# Side-chain chemistry at an antibody interface with a RelE/ParE family toxin

A surface that mixes lysines and arginines with aliphatic side chains poses a double problem: a binder must cover the nonpolar groups while leaving nearby charges either solvated or paired. The site examined here, on a bacterial RelE/ParE family toxin from a type II toxin-antitoxin system, was of this kind.

Target sequence: MTYQIRIPKVVQKQLQKLKEPTRQRILDSLRQMQEQPRFGNAIKMKNSEGYRLRVGDYRVLYDIDDAAQVVTIRRVAHRRDVYRAP

Starting antibody Fv: VH: QVQLVQSGAEVKKPGSSVKVSCKASGGTFESYNFSWVRQAPGQGLEYLGWILPVIDDKKYNEKFKGRVTITADKSTSTAYMELSSLRSEDTAVYYCAREVFDAETDEELMYWGQGTMVTVSS VL: DVVMTQSPLSLPVTLGQPASISCRSSQSVLDEYGNTELYWFQQRPGQSPRRLIYKVSNRLSGVPDRFSGSGSGTDFTLKISRVEAEDVGVYYCMQDAQIPYTFGQGTKLEIK

In silico complex, binder last:
Amino acid sequence: MTYQIRIPKVVQKQLQKLKEPTRQRILDSLRQMQEQPRFGNAIKMKNSEGYRLRVGDYRVLYDIDDAAQVVTIRRVAHRRDVYRAP
Amino acid sequence: QVQLVQSGAEVKKPGSSVKVSCKASGGTFESYNFSWVRQAPGQGLEYLGWILPVIDDKKYNEKFKGRVTITADKSTSTAYMELSSLRSEDTAVYYCAREVFDAETDEELMYWGQGTMVTVSS
Amino acid sequence: DVVMTQSPLSLPVTLGQPASISCRSSQSVLDEYGNTELYWFQQRPGQSPRRLIYKVSNRLSGVPDRFSGSGSGTDFTLKISRVEAEDVGVYYCMQDAQIPYTFGQGTKLEIK
């Protein structure tokens, strides 16, 4: 079963701003979400909807729609910045 | 610096297919999206679709969805657009384009290939 | 689809005079983050398009400061304060808030 990953334009810009090797590690994690959206150390956030994945000092916030089999990436940012508006 | 170099001009017969390539240099190929836009002679710009190679995510203009296929090859840093069942109204210059965020200036840059003329005639 | 309507489609201008191009969208061009995804492009004769302005009013480096963008909601404007000979070409507005991304019809600027 494969999930469709949706990456909004704001998130595409966040990905482009990353430096190596963090960018590649995050891109690899997005590919893994296609096969298993709850892989690794992903955590369902308790005070809001959605999931959080940790990649080093960075966080990936995303939503899972199992019925549609779609994962929407909402935010990629350094952990001290991830809850600020983009 | 980002550069996009497209394949050369093509002359095709109606009913055939054409595949245009767009080779990218600069930056990480798979983290950038690629858009395809065409322009018929003397006409405006028309969006065909795009791809984000890292996850093979594709979006098409519904006008072309049954005839256009967009792909990417990470190993060669090349995006492709294939248009099938060609008609004379498909005669156009086909452009690839890539949006790049400049981290130092916060600018939203856009780089375009040089264009590929596709002529469909009997 | 979001329809982008430009006015005028033909714009003859005397050198050194101002020019103004209107663009109206048929729907909102706000994305899900509240950004206004409205862009202006220039295409000089025989060349690929070139982005001038992103997100309504942000002029890119290398674009002369005589170009400015403004607008809100569904009504947008590109202005050239003093037209120069190098400004000849076709100008497009474009939205990328919704798929498919769509362009205006183009405004051909020429020196009379």

All statements about binding derive from calculations on modelled structures, and neither structures nor outcomes were measured. Residues are numbered sequentially along each chain, without an antibody numbering scheme. Each mutant was made from, and compared with, the best design so far, termed the current lead.

## 1. Heavy chain, F to W at position 101

Changing F to W at heavy position 101 lowered predicted affinity. In CDR-H3, the phenylalanine had rested against target K13 and Q16, with a backbone hydrogen bond to Q16. The mutant could not be placed reliably, so crowding by the larger indole remained a conjecture.

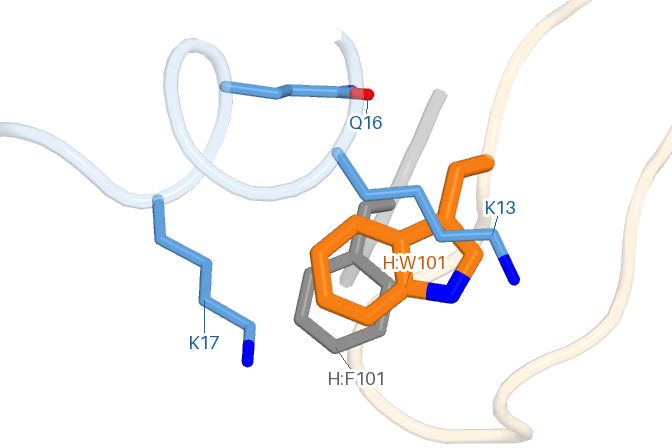
Heavy F to W at position 101, with the old side chain in gray, the new one in orange, and target K13, Q16 and K17 in blue. These views use one predicted model apiece and draw its polar contacts as dashes; only those that persist from model to model count as bonds in the text.

## 2. Heavy chain, F to Q at position 101

With F to Q at heavy position 101, the design was predicted to bind far more weakly. A flexible amide may have replaced the ring poorly against target K13 and Q16, but the modelled complex was too uncertain to show this.

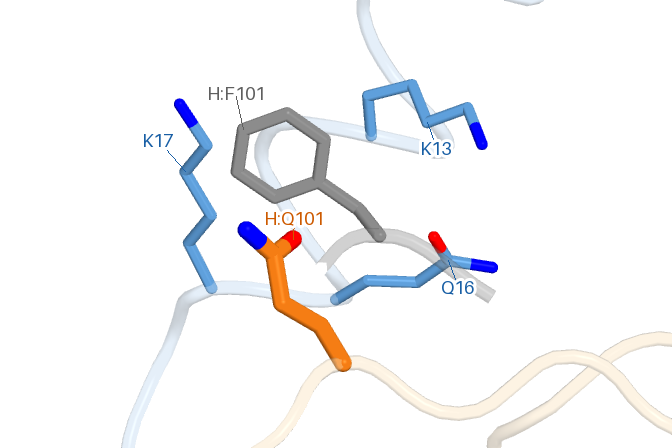
Heavy F to Q at position 101, beside target K13, Q16 and K17.

## 3. Heavy chain, F to H at position 101

Predicted affinity fell steeply for F to H at heavy position 101. Again, no dependable binding geometry emerged. Histidine is smaller and more polar than phenylalanine, and the result suggested that aromaticity alone was insufficient.

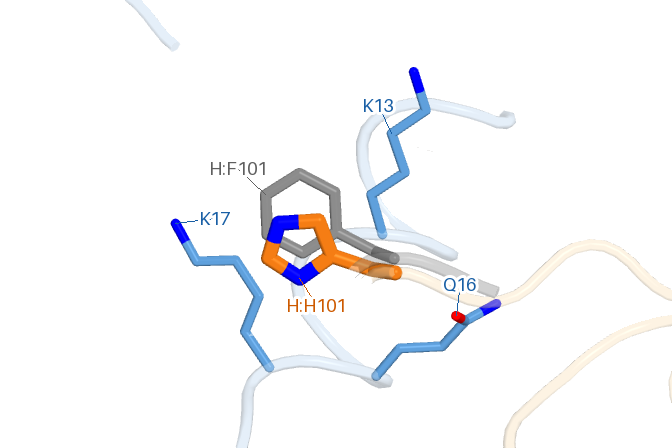
Heavy F to H at position 101, laid onto the earlier design's pose, with target K13, Q16 and K17.

## 4. Heavy chain, S to I at position 31

The mutant carrying S to I at heavy position 31 was predicted to bind more tightly and became the current lead. This CDR-H1 serine had only grazed target Q16, R23 and L27, whereas isoleucine packed against them. Covering the leucine and the aliphatic stems of its polar neighbours probably outweighed the loss of the backbone hydrogen bond from heavy V54 to target R31.

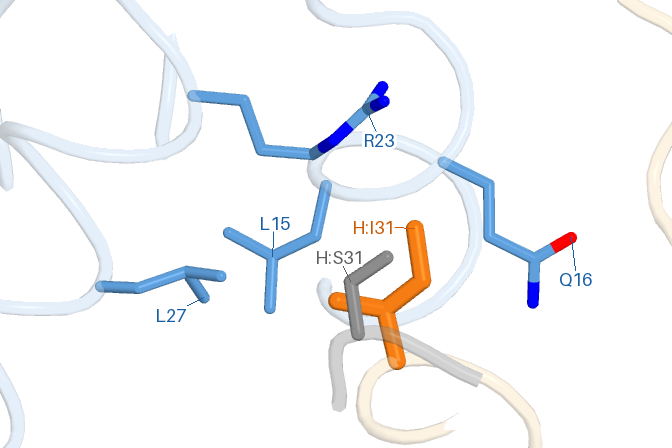
Heavy S to I at position 31, among target L15, Q16, R23 and L27.

## 5. Heavy chain, I to P at position 55

Mutation of I to P at heavy position 55 weakened predicted binding. The CDR-H2 isoleucine had contacted target I5, I7, L30, R31 and Q34. Proline kept the backbone hydrogen bond to Q34 but packed only against I5 and I7, and heavy E30 lost its salt bridge to target R31. The constrained ring may have been unable to reach across the patch to L30.

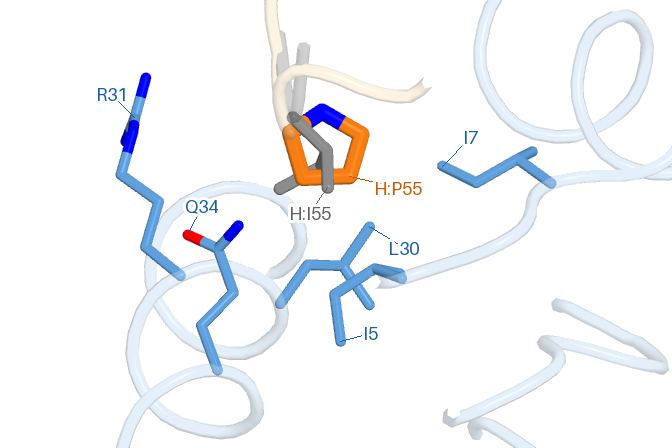
Heavy I to P at position 55, with target I5, I7, L30, R31 and Q34.

## 6. Heavy chain, F to S at position 101

Predicted affinity fell with F to S at heavy position 101. Serine retained contact with target K13 and the backbone hydrogen bond to Q16, but gave up the ring's packing against Q12 and Q16. Heavy I55 also lost contacts. Reduced coverage of the helix was a plausible cause, although the contacts did not explain why serine cost less than glutamine or histidine had in the earlier background.

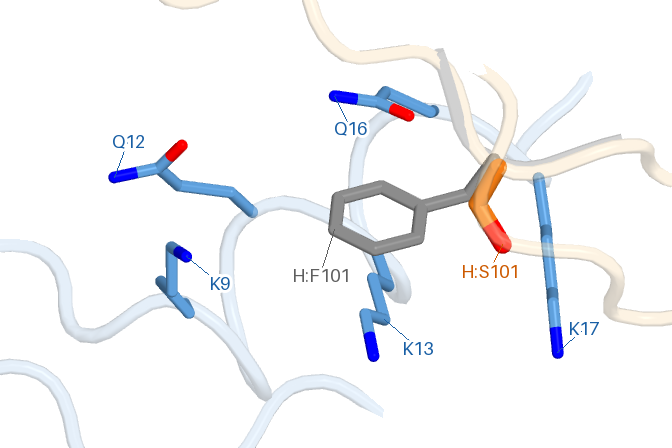
Heavy F to S at position 101, facing target K9, Q12, K13, Q16 and K17.

## 7. Heavy chain, E to A at position 99

Predicted affinity was essentially unchanged by E to A at heavy position 99, and the glutamate was kept. Alanine gave up this CDR-H3 residue's packing and salt bridge with target K9, and merely brushed Q16. Compensation may have come from elsewhere: light R51 no longer lay near the like charge of K9, and heavy I31 gained a backbone hydrogen bond to target Q16.

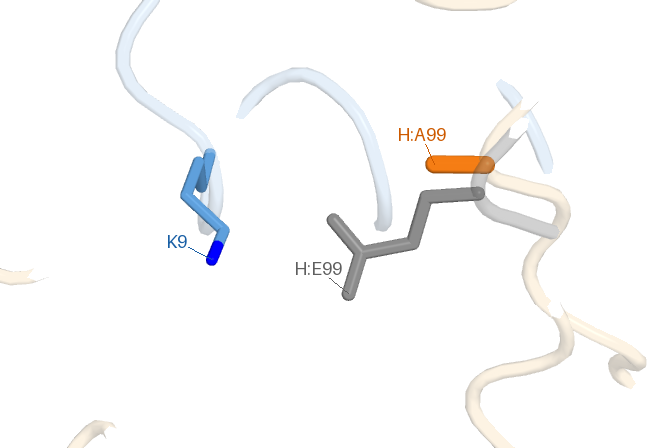
Heavy E to A at position 99, near target K9.

## 8. Heavy chain, D to E at position 57

Predicted affinity rose with D to E at heavy position 57, and the mutation was carried forward. Either CDR-H2 residue lay against target R6 and hydrogen-bonded to the backbone of I7, so the contacts did not account for the gain. The extra methylene may have allowed a more relaxed geometry.

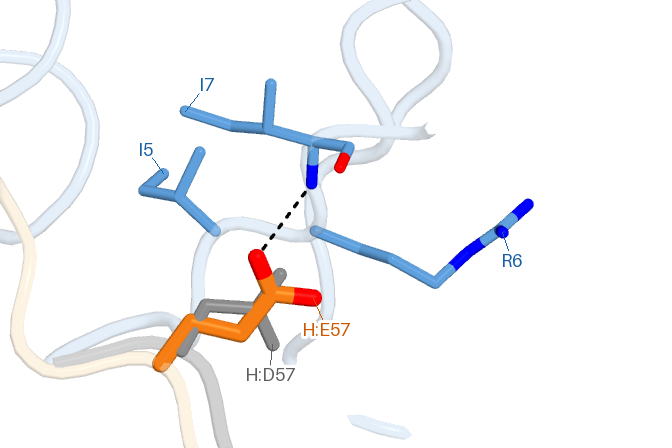
Heavy D to E at position 57, alongside target I5, R6 and I7.

## 9. Heavy chain, I to M at position 31

Changing I to M at heavy position 31 produced a mutant predicted to bind much more weakly. Methionine reached target L15 and kept L27 but no longer packed against Q16 or R23. Heavy T28 lost its hydrogen bond to target R23, and heavy I55 its packing against target L30 and Q34. Shape appeared to matter here as well as hydrophobicity.

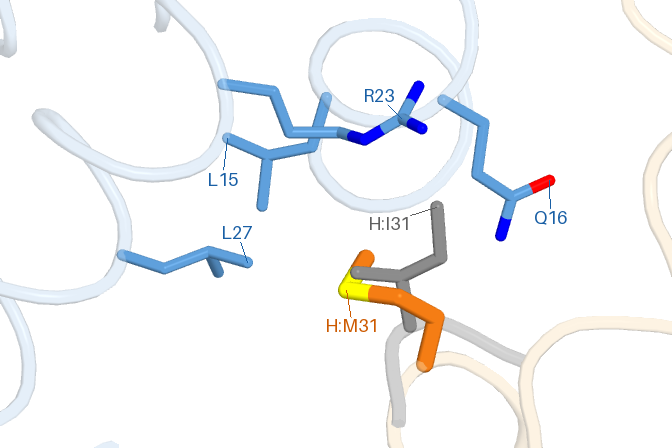
Heavy I to M at position 31, with target L15, Q16, R23 and L27.

## 10. Light chain, E to R at position 32

The charge reversal E to R at light position 32 reduced predicted affinity. The CDR-L1 glutamate had formed salt bridges with target R6 and R74, whereas arginine made only marginal contact with P8. Light Y33 also lost its hydrogen bond to the target backbone at R74. Replacing a counterion with another cation was the likely penalty.

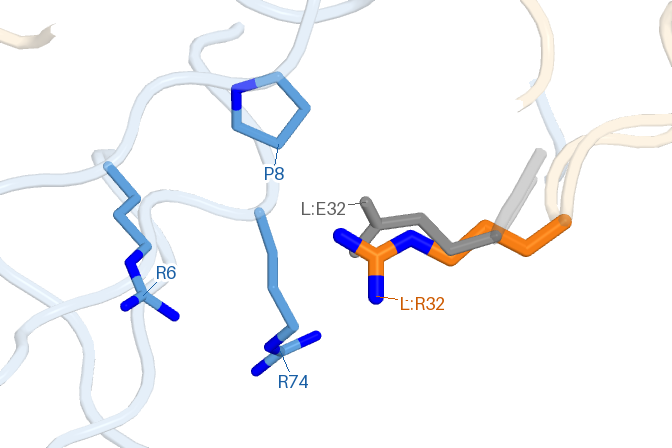
Light E to R at position 32, near target R6, P8 and R74.

## 11. Heavy chain, I to R at position 55

A large fall in predicted affinity followed I to R at heavy position 55. The model gave no trustworthy arrangement of the complex. A long, charged side chain would, however, be expected to suit the nonpolar patch of target I5, I7 and L30 poorly, particularly with R31 adjacent.

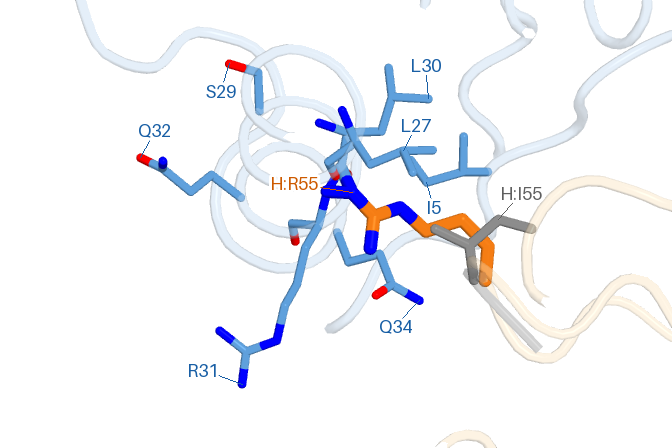
Heavy I to R at position 55, with target residues including I5, L27, L30, R31 and Q34.

## 12. Heavy chain, V to D at position 100

With V to D at heavy position 100, the design was predicted to bind more tightly and replaced the current lead. Both residues only skimmed target Q16, so direct contacts offered no explanation. The neighbouring heavy F101 gained packing against target K9, while light D96 lost it. A small adjustment of CDR-H3, or longer-range attraction to the lysine-rich helix, may have contributed.

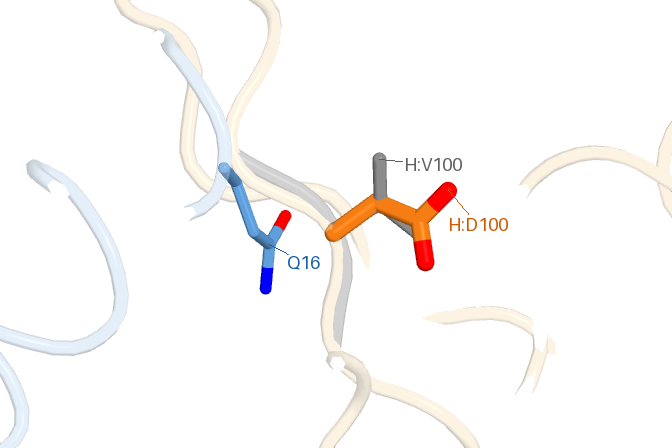
Heavy V to D at position 100, beside target Q16.

## 13. Heavy chain, A to T at position 103

The mutation A to T at heavy position 103 left predicted affinity about level and was not retained. Threonine in CDR-H3 packed against target K17, which alanine had scarcely reached, while light E32 lost packing against target P8. Added contact with a flexible lysine apparently brought little net benefit.

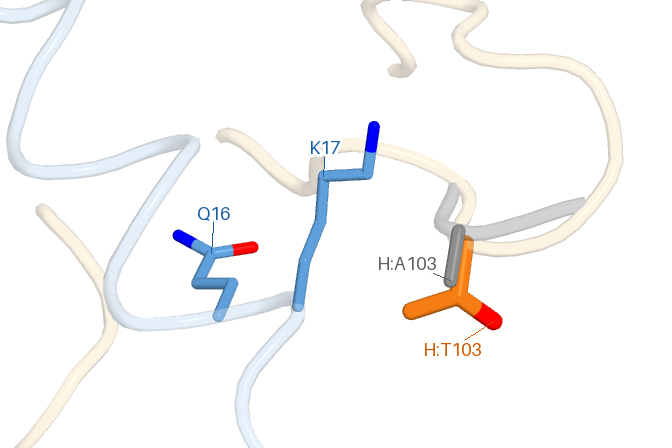
Heavy A to T at position 103, next to target Q16 and K17.

## 14. Heavy chain, I to Y at position 31

Much weaker binding was predicted for I to Y at heavy position 31. Tyrosine stayed against target R23 and L27 but lost Q16, and the hydrogen bond from heavy T28 to target R23 disappeared. Methionine had shared both losses, suggesting that longer side chains disturbed an arrangement that isoleucine fitted and serine underfilled.

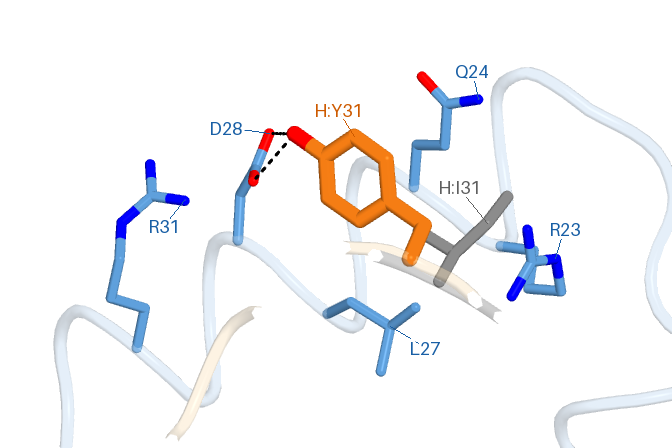
Heavy I to Y at position 31, with the old binder laid onto the new pose, near target R23, Q24, L27, D28 and R31.

## 15. Heavy chain, I to V at position 55

Changing I to V at heavy position 55 raised predicted affinity, and this mutant became the current lead. Valine preserved packing against target I5 and I7 and the backbone hydrogen bond to Q34, while exchanging packing against Q34 for L30. Heavy E30 also gained contact with target L27. The smaller branched residue may have seated more closely in the nonpolar patch.

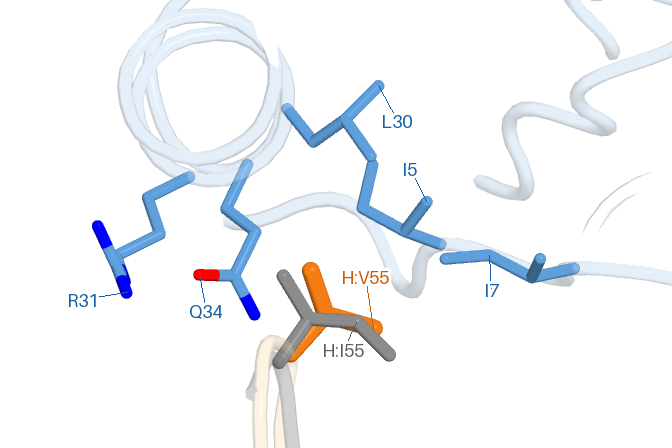
Heavy I to V at position 55, among target I5, I7, L30, R31 and Q34.

## 16. Heavy chain, L to Y at position 52

The mutant with L to Y at heavy position 52 was predicted to bind about as tightly as the current lead, so leucine stayed. Tyrosine kept this CDR-H2 position's contacts with target I7 and Q12 and added L15. The contacts did not reveal why the wider coverage gave no advantage.

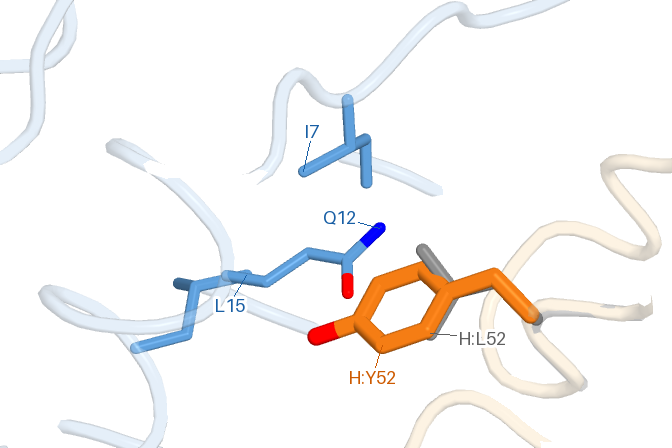
Heavy L to Y at position 52, with target I7, Q12 and L15.

## The resulting design and the preferences of the site

The best design combined heavy I31, V55, E57 and D100 with an unchanged light chain. It was predicted to bind far more tightly than the starting Fv, and its interface was modelled with confidence.

Final sequence: VH: QVQLVQSGAEVKKPGSSVKVSCKASGGTFEIYNFSWVRQAPGQGLEYLGWILPVVDEKKYNEKFKGRVTITADKSTSTAYMELSSLRSEDTAVYYCAREDFDAETDEELMYWGQGTMVTVSS VL: DVVMTQSPLSLPVTLGQPASISCRSSQSVLDEYGNTELYWFQQRPGQSPRRLIYKVSNRLSGVPDRFSGSGSGTDFTLKISRVEAEDVGVYYCMQDAQIPYTFGQGTKLEIK

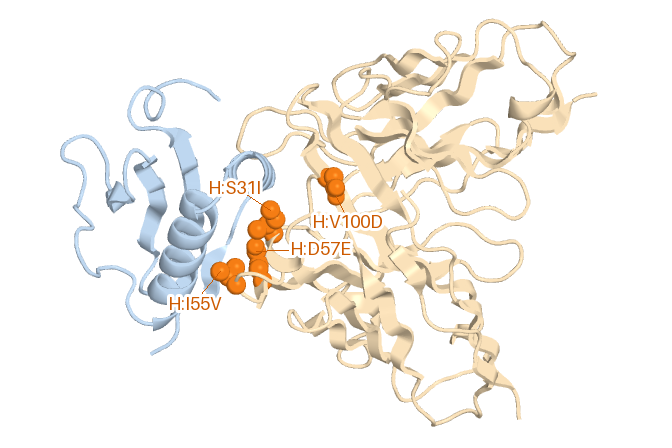
The whole final complex, with the target in pale blue, the binder in pale orange, and side chains that differ from the start as orange spheres.

The predictions favored compact, branched hydrophobic residues over the aliphatic patches: isoleucine at heavy 31 against target Q16, R23 and L27, and valine at heavy 55 against target I5, I7 and L30. At heavy 101, phenylalanine along target K9, Q12, K13 and Q16 was preferred to every replacement tried.

Around this core, they favored acidic residues: light E32 paired with target R6 and R74, heavy E57 beside target R6 and the I7 backbone, and heavy D100 near the basic helix. Target K9 formed salt bridges with light E37, light D96 and heavy E99, although the last could be removed at little predicted cost. Larger residues at heavy 52 and 103 were tolerated without benefit. The predictions argued against a positive charge at light 32, proline or arginine at heavy 55, serine, methionine or tyrosine at heavy 31, and giving up the phenyl ring at heavy 101.